Changing an antibody Fv against a clostridial helix-turn-helix protein

The target was a helix-turn-helix domain protein from Clostridium, possibly one domain of a longer chain. The site was largely helical, drawing on the N-terminus and the C-terminal half, with a short loop between helices.

Target sequence: MIKETRQEKRITQSKLARNLGISKGYLSKLEKHPSLCNPNVNLILKLSKELTVDPVKIFLYFIKEKKN

Starting Fv: VH: QVQLVQSGAEVKKPGSSVKVSCKASGGDFLINVIGWVRQAPGQGLEWVGSVLALPDYINYARKFQGRVTITADKSSNIAYMELTSLRFEDTAVYYCARLYYNVDSSKSFRNSAAMDVWGQGTTVTVSS VL: QSALTQPPSASGSPGQSVTISCTGTYNDIGGGYYVSWYQQHAGKVPKLMIFENSKRPSGVPDRFSGSKSGNTASLTVSGLQAEDEADYYCSSFAASDQRYVFGGGTKLTVL

The two are predicted to dock like this:
């Protein structure tokens, strides 16, 4: 979900990680293994602004991933 | 099936406040997103704001920021919208609606929210 | 002023097709954000007719169809019937404000 949205907006992984204030490695983990990540509210809000999407969709996505 | 039942009609004076309730039943309120939409007489639909109950995330339209407070009571499955410093132009029907998000089929974070369940509406009349 | 532009009215005779437009910008429809459509009969609550640009909820007849191209979404009502006389609103996500917006509405009259 995160990777596909980032690619649709033509944002590099390095640029997104820098704008979020996280490592490229952690962003790679968020994209590949979302069920192993626990992003805080602040990171989700930053991600929603960088990807220009409804933050509620991102909140619900990570809630669903945790139940798996 | 989610059903939304709103509080009754209100008549208010300018400068006062109104608090409209929206009780959700038939679903887990912790995963519901409730939006608020108003419609002045003879006018179109206007977004007011929304609440996600967990985590507690609230969105307000810029026009209403500073005058509106949207909350949710998790124990009772009731969402509230309070509008303060009422003006004559706040006379409207106020709807609550469930925002449906398709999280299961998305390959990207495309916005798929739609207002699929609507409350019956609450008429608020601001009159001196 | 509404963020999405709809014609204020549309009309057709029974059995005809009518198309209602909803025009936005790259900030909403043109940015790839999904469009939904709502029907509202006079004095009634709005009802969801189309979501995700073109999908119908259960119970909505297949004579209602939605499409999107560039900055413009369209609702087409085919086989027009008297009960289709209502107000129709489009809605999309407005990215810069991160909130939902509505079109100004279209009054559909069945002649």
């Amino acid at each position: 979900m995160i990777k596909e949205t980032r690619q649709e907006k033509r944002i590099t992984q390095s640029k997104l990680a820098r704008n979020l204030g996280i490592s490229k490695g952690y962003l790679s983990k968020l994209e590949k293994h979302p069920s192993l990540c626990n992003p805080n509210v602040n990171l989700i809000l930053k991600l929603s602004k960088e990807l220009t999407v409804d933050p509620v969709k991102i909140f619900l996505y990570f809630i669903k991933e945790k139940k798996n | 099936q989610v059903q939304l039942v709103q509080s009754g009609a209100e008549v208010k004076k300018p400068g006062s406040s109104v608090k409209v309730s929206c009780k959700a039943s038939g679903g887990d309120f912790l995963i519901n997103v409730i939006g608020w939409v108003r419609q002045a007489p003879g006018q179109g639909l206007e977004w007011v704001g929304s609440v996600l109950a967990l985590p507690d995330y609230i969105n307000y339209a810029r026009k209403f920021q500073g005058r509106v407070t949207i909350t949710a009571d998790k124990s009772s499955n009731i969402a509230y919208m309070e509008l303060t410093s009422l003006r004559f132009e706040d006379t409207a029907v106020y709807y609550c609606a469930r925002l449906y998000y398709n999280v299961d089929s998305s390959k990207s974070f495309r916005n798929s929210a739609a207002m699929d369940v609507w409350g019956q509406g609450t008429t608020v009349t601001v009159s001196s | 002023q509404s963020a999405l532009t709809q014609p204020p009215s549309a009309s057709g005779s029974p059995g005809q097709s009518v198309t209602i437009s909803c025009t936005g910008t790259y900030n909403d429809i043109g940015g790839g954000y999904y469009v939904s459509w709502y029907q509202q009969h006079a004095g009634k609550v709005p009802k969801l007719m189309i979501f995700e640009n073109s999908k119908r909820p259960s119970g909505v007849p297949d004579r209602f169809s939605g499409s999107k191209s560039g900055n413009t979404a369209s609702l087409t009502v085919s086989g027009l019937q008297a009960e289709d006389e209502a107000d129709y609103y489009c809605s999309s996500f407005a990215a810069s404000d991160q909130r939902y917006v509505f079109g100004g509405g279209t009054k559909l009259t069945v002649l």

Antibody residues carry H: for heavy or L: for light and are numbered sequentially along each chain; unprefixed residues are the target's. Every structure here was computed, and each verdict on binding came from assessing those models, with nothing measured.

At the outset, CDR-H2 lay against Val56 and Phe59, CDR-H3 reached from Met1 and Glu8 across to Lys64, and the light chain met the Thr52–Asp54 loop.

1. The first mutant combined H:Tyr101→Trp, H:Lys107→Arg, H:Ser108→Asn and H:Ser112→Asn, and was predicted to stick much less tightly than the starting design. No reliable pose emerged. H:Tyr101 had hydrogen-bonded to Asp54 and packed against Val56, Lys57 and Leu60, while H:Ser108 had bonded to Glu8. Tryptophan lacks tyrosine's hydroxyl, but the four swaps could not be judged separately.

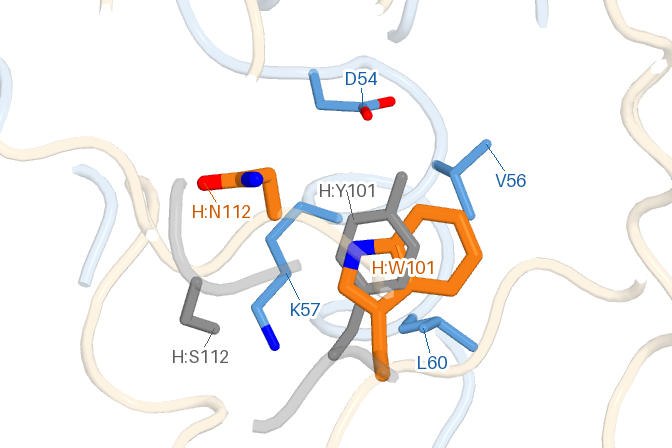
H:Tyr101→Trp and H:Ser112→Asn near Asp54, Val56, Lys57 and Leu60, with old side chains gray, new ones orange and target residues blue. In every panel, a dashed line is a polar contact in that particular model; the text follows the consensus of the predictions, so the two can differ.

2. For L:Ala95→Gln, in CDR-L3, predicted binding went down. Alanine had only grazed Thr52, and glutamine packed against it, but L:Phe93 and L:Gln98 both lost hold of Val53. The longer side chain probably nudged its neighbours out of register.

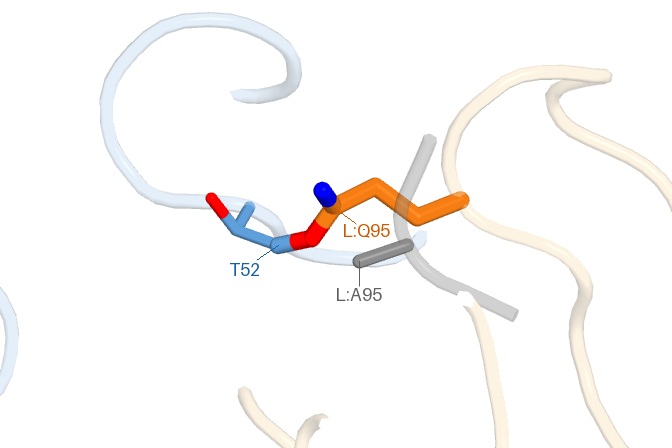
L:Ala95→Gln beside Thr52.

3. Carrying H:Lys107→Met, H:Asn111→Pro, H:Ser112→Asp and L:Tyr33→His, the Fv was expected to bind far worse than the incumbent. It found no convincing pose. Of the original residues, only L:Tyr33 had made a firm contact, with the Thr52 backbone. Proline may have distorted CDR-H3, though that was not tested alone.

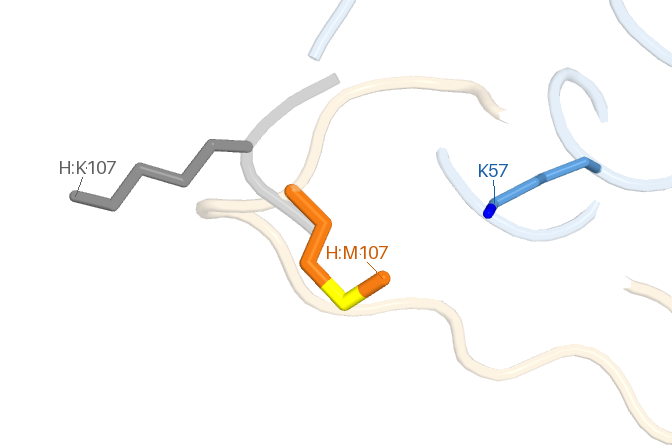
H:Lys107→Met, with Lys57 drawn.

4. With H:Ile31→Glu, H:Lys107→Arg, H:Phe109→Tyr and L:Phe93→Tyr, modelled binding strength seemed lower than the incumbent's, and the pose was uncertain. H:Phe109 had nestled among Met1, Ile2, Thr5, Val53, Ile58 and Tyr61, and L:Phe93 against Val53 and Asp54. Adding hydroxyls in such largely greasy surroundings may have been costly.

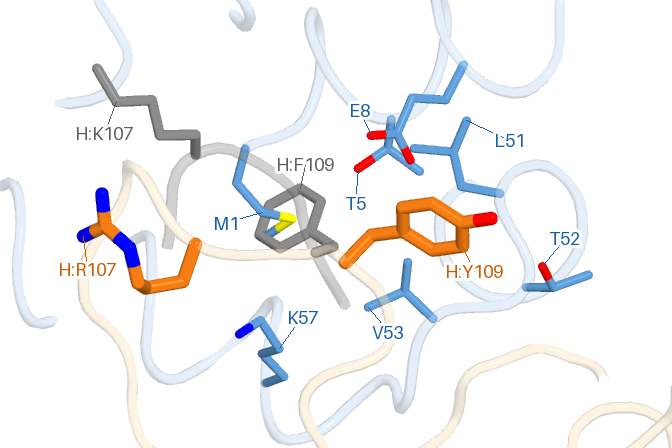
H:Phe109→Tyr and H:Lys107→Arg, with Met1, Thr5, Glu8, Val53 and Lys57.

5. Grafting H:Tyr57→His, H:Val103→Lys, H:Lys107→Val and L:Tyr33→Arg onto the incumbent greatly loosened its predicted grip. No dependable pose remained to inspect. H:Tyr57 had covered Leu45, Pro55, Val56 and Phe59, a nonpolar patch less suited to histidine. H:Val103 had touched Leu60 and Lys64, where a lysine would risk repulsion.

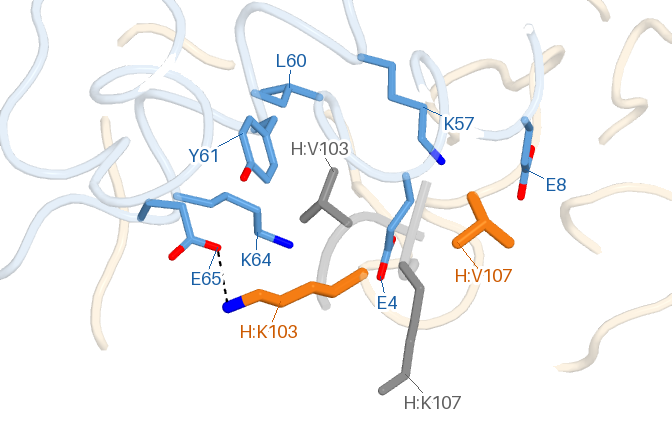
H:Val103→Lys and H:Lys107→Val, with Glu4, Glu8, Leu60 and Lys64.

6. L:Tyr33→Phe left the Fv predicted to stick about as before, so the incumbent stayed. This CDR-L1 ring traded its hydrogen bond to the Thr52 backbone for packing on Val53, while H:Lys107 settled against Glu4 and L:Ala95 against Thr52. The hydroxyl appeared dispensable.

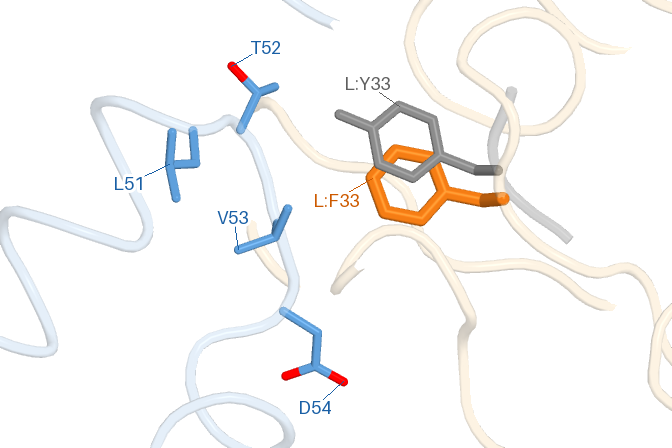
L:Tyr33→Phe beside Thr52, Val53 and Asp54.

7. For H:Pro55→Glu, H:Asn102→Asp, H:Val103→Thr and L:Gln98→Leu, the computed direction was essentially flat, and none was kept. H:Glu55 still packed on Phe59, and H:Asp102 retained the backbone hydrogen bond to Lys57. H:Thr103 replaced packing with a backbone bond to Lys64, while L:Leu98 gave up bonds to Ser48 and Val53. Gains and losses may have cancelled.

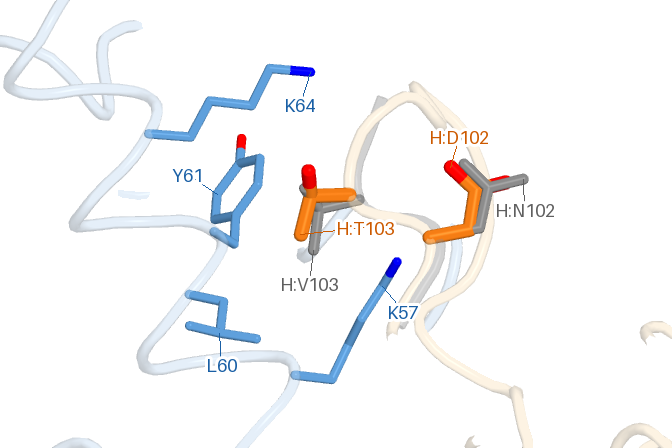
H:Val103→Thr and H:Asn102→Asp near Lys57, Leu60 and Lys64.

8. Bearing H:Ile31→Val, H:Leu52→Phe, H:Tyr101→Asn and L:Gln98→Gly, the mutant was predicted to bind far worse, and could not be placed with confidence. Asparagine was too small to reproduce H:Tyr101's packing, glycine lacked L:Gln98's side chain, and H:Leu52 had rested on Phe59. Any of these changes could have contributed.

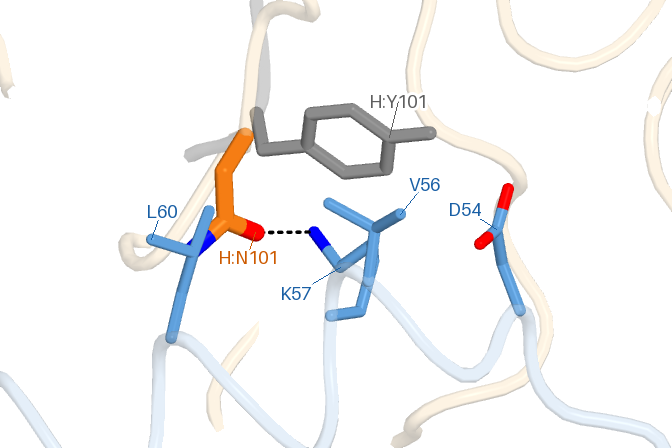
H:Tyr101→Asn among Asp54, Val56, Lys57 and Leu60.

9. Predicted binding for H:Val103→Ile seemed level with the incumbent, which was retained. Isoleucine kept Leu60 and Lys64 and also reached Lys57. There was apparently room for another carbon, but little reward.

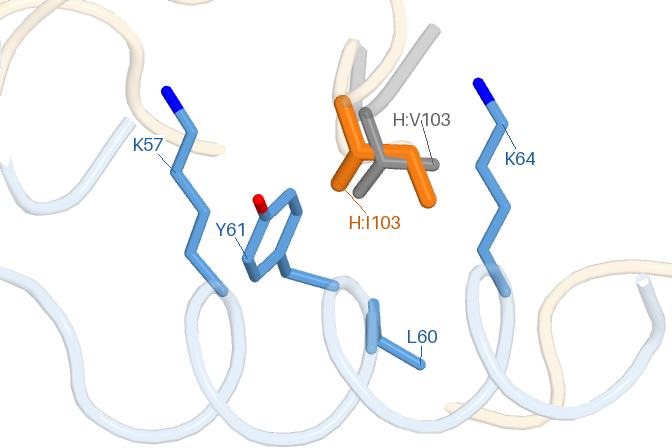
H:Val103→Ile near Lys57, Leu60 and Lys64.

10. Putting H:Asn111→Arg into the incumbent loosened its modelled grip. Asparagine had made no steady contact, whereas arginine gained a backbone hydrogen bond to Lys57. That did not explain the decline, though positive charge beside a lysine might.

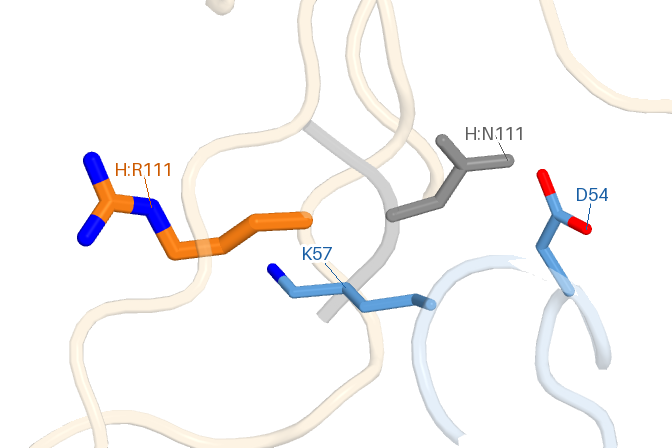
H:Asn111→Arg near Asp54 and Lys57.

11. Together, H:Asn32→Glu, H:Ser105→Tyr, H:Phe109→Leu and L:Asn53→Asp were predicted to make the Fv stick more tightly, and this mutant became the incumbent. Where serine had made no lasting contact, H:Tyr105 packed on Met1, Lys57 and Tyr61 and hydrogen-bonded to the backbones of the latter two. H:Leu109 kept most of phenylalanine's hydrophobic partners, giving up Tyr61 and adding Lys57. Neither new acid engaged the target steadily. The two CDR-H3 residues plausibly shared the surface better, although no swap was isolated.

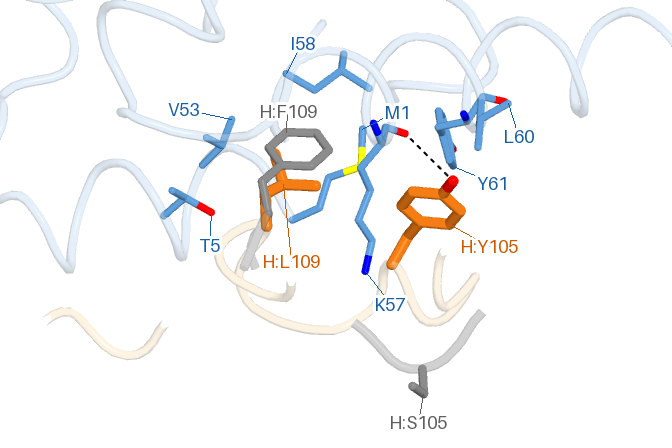
H:Phe109→Leu and H:Ser105→Tyr with Met1, Val53, Lys57, Ile58 and Tyr61.

12. For H:Ser106→Gly, expected binding moved downward. Serine had brushed Glu4, glycine brushed Met1, and H:Val33 slipped off Val56. These small shifts explained little; glycine may have made the loop beside H:Tyr105 too flexible.

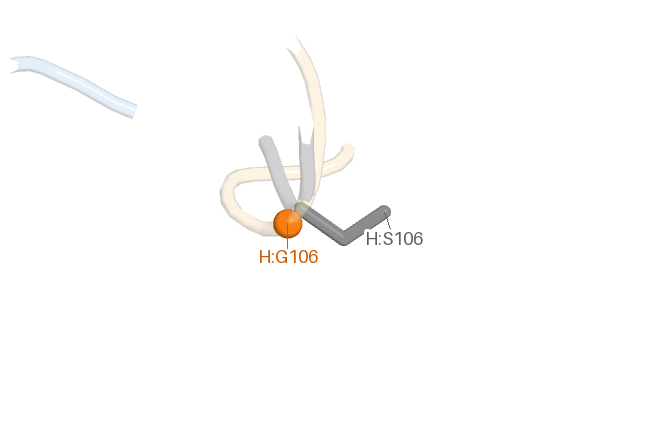
H:Ser106→Gly, with no target residue near enough to draw.

13. Carrying H:Leu52→Tyr, H:Ser108→Arg, H:Asn111→Gln and L:Phe93→Arg, the Fv was modelled as binding far worse, without a trustworthy pose. All four original residues had held the target: H:Leu52 at Phe59 and Leu60, H:Ser108 at Thr5 and Glu8, H:Asn111 at Lys57, and L:Phe93 at Val53 and Asp54. Larger or charged replacements may not have fitted.

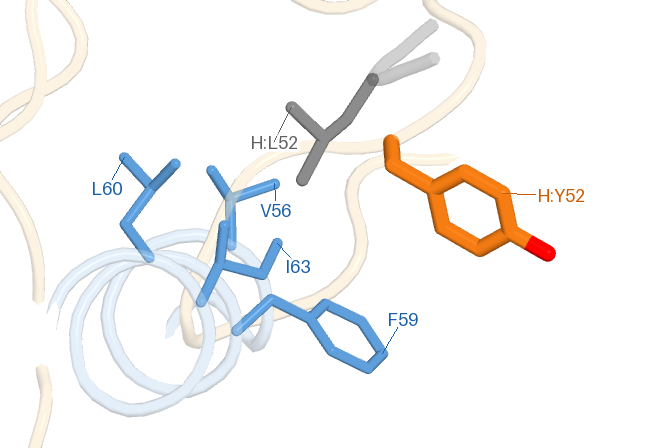
H:Leu52→Tyr laid onto the earlier design's pose, with Val56, Phe59, Leu60 and Ile63.

14. With H:Val33→Ala, in CDR-H1, predicted binding strength was higher than the incumbent's, and the swap was carried forward. Valine had packed on Val56; alanine hardly reached it, and H:Leu52 took up that contact. Trimming one side chain seemingly let its neighbour seat better.

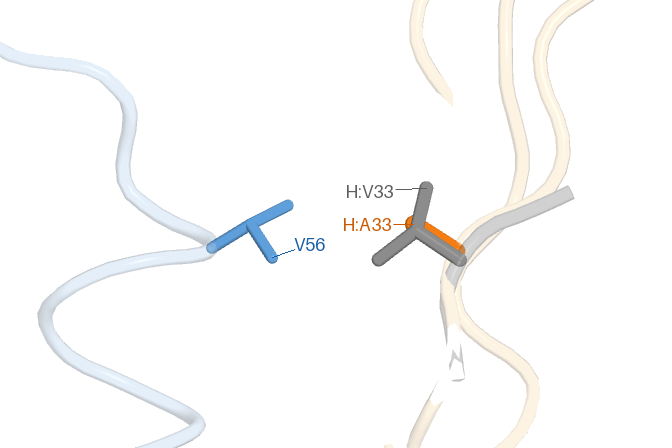
H:Val33→Ala facing Val56.

15. Grafting H:Ile31→Asp onto the new incumbent sharply loosened its predicted grip. Isoleucine had skimmed Leu60, Ile63, Lys64 and Lys67. Aspartate formed a salt bridge with Lys67, but H:Asp28 lost its own bridge to that lysine, H:Leu52 left Leu60, and L:Gln98 lost a bond to Ser48. The acid seemed merely to take over an existing partner while disturbing the packing.

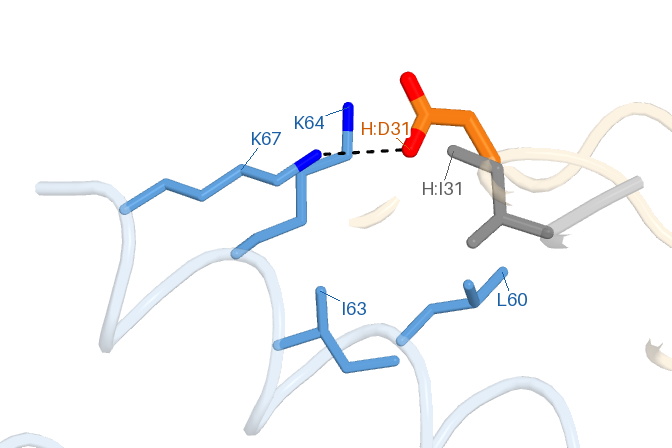
H:Ile31→Asp near Leu60, Ile63, Lys64 and Lys67.

16. L:Tyr100→Phe was predicted to make the Fv stick far less tightly. This CDR-L3 tyrosine had both hydrogen-bonded to and packed against Asp54, which phenylalanine scarcely reached. H:Pro55 also left Val41, and H:Tyr105 lost its packing on Lys57. Unlike that of L:Tyr33, this hydroxyl looked like an anchor, probably because it satisfied a carboxylate within the interface.

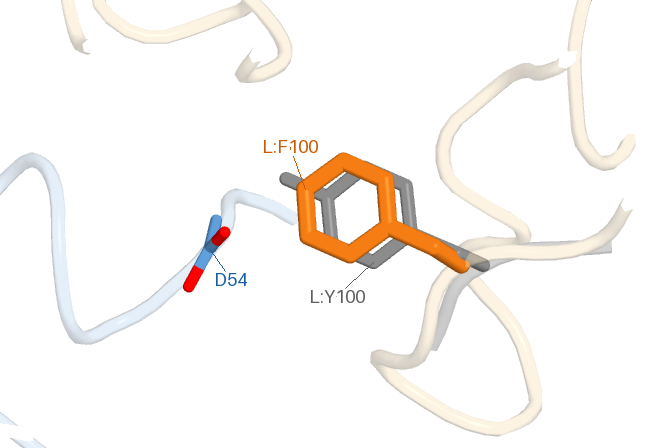
L:Tyr100→Phe beside Asp54.

17. For H:Leu54→Ile, H:Tyr57→Leu, H:Tyr105→Phe and H:Leu109→Phe, computed binding fell steeply. H:Ile54 remained marginal, and H:Leu57 no longer covered Pro55 or Phe59. H:Phe105 packed more widely but lost both hydrogen bonds to the target backbone, while H:Phe109 returned to Tyr61. The H:Asp28–Lys67 bridge also went. The two lost tyrosines were plausible causes, though neither was changed alone.

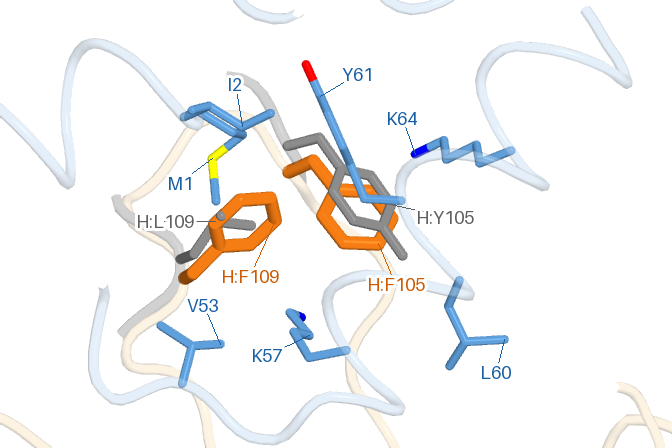
H:Leu109→Phe and H:Tyr105→Phe with Met1, Ile2, Val53, Lys57 and Tyr61.

18. Bearing H:Leu109→Lys, the Fv was expected to bind far worse than the incumbent. Leucine had packed among Met1, Ile2, Val53, Lys57 and Ile58, with a backbone bond to Thr5. Lysine abandoned all of these and only grazed Glu8, while L:Phe93 and L:Gln98 lost Val53. The hydrophobic pocket presumably could not accommodate a charge.

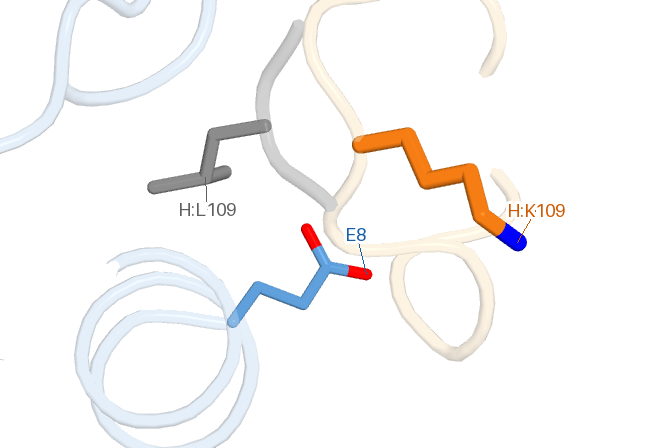
H:Leu109→Lys near Glu8, with the old binder laid onto the new pose.

The best design overall was mutant 14, carrying H:Asn32→Glu, H:Val33→Ala, H:Ser105→Tyr, H:Phe109→Leu and L:Asn53→Asp. It was predicted to bind far better than the start, with a moderately confident interface.

Final Fv: VH: QVQLVQSGAEVKKPGSSVKVSCKASGGDFLIEAIGWVRQAPGQGLEWVGSVLALPDYINYARKFQGRVTITADKSSNIAYMELTSLRFEDTAVYYCARLYYNVDYSKSLRNSAAMDVWGQGTTVTVSS VL: QSALTQPPSASGSPGQSVTISCTGTYNDIGGGYYVSWYQQHAGKVPKLMIFEDSKRPSGVPDRFSGSKSGNTASLTVSGLQAEDEADYYCSSFAASDQRYVFGGGTKLTVL

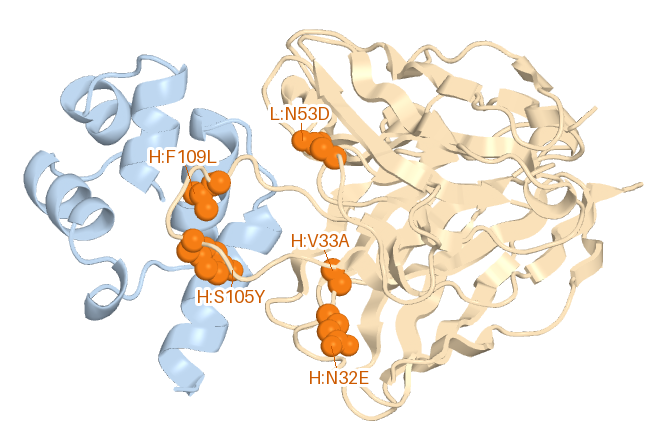
The whole final complex, target pale blue and binder pale orange, with side chains that differ from the start as orange spheres.

For this target, the predictions favored a hydrophobic side chain at H:109, facing Ile2, Val53 and Ile58, and a hydroxyl-bearing tyrosine at L:100 for Asp54. Single swaps supported both, as they did a small residue at H:33, which left Val56 to H:Leu52. Evidence from combined swaps also favored tyrosines at H:101 against Asp54, H:105 against Lys57 and Tyr61, and H:57 over the Leu45–Phe59 patch. H:Asp28 at Lys67 and H:Ser108 and H:Arg110 at Glu8 supplied polar contacts at the edges, while L:33 and H:103 tolerated conservative changes.

The models argued against charge at H:109, an acid at H:31, arginine at H:111, glycine at H:106 and glutamine's bulk at L:95. A new contact was of little use when it displaced an established one.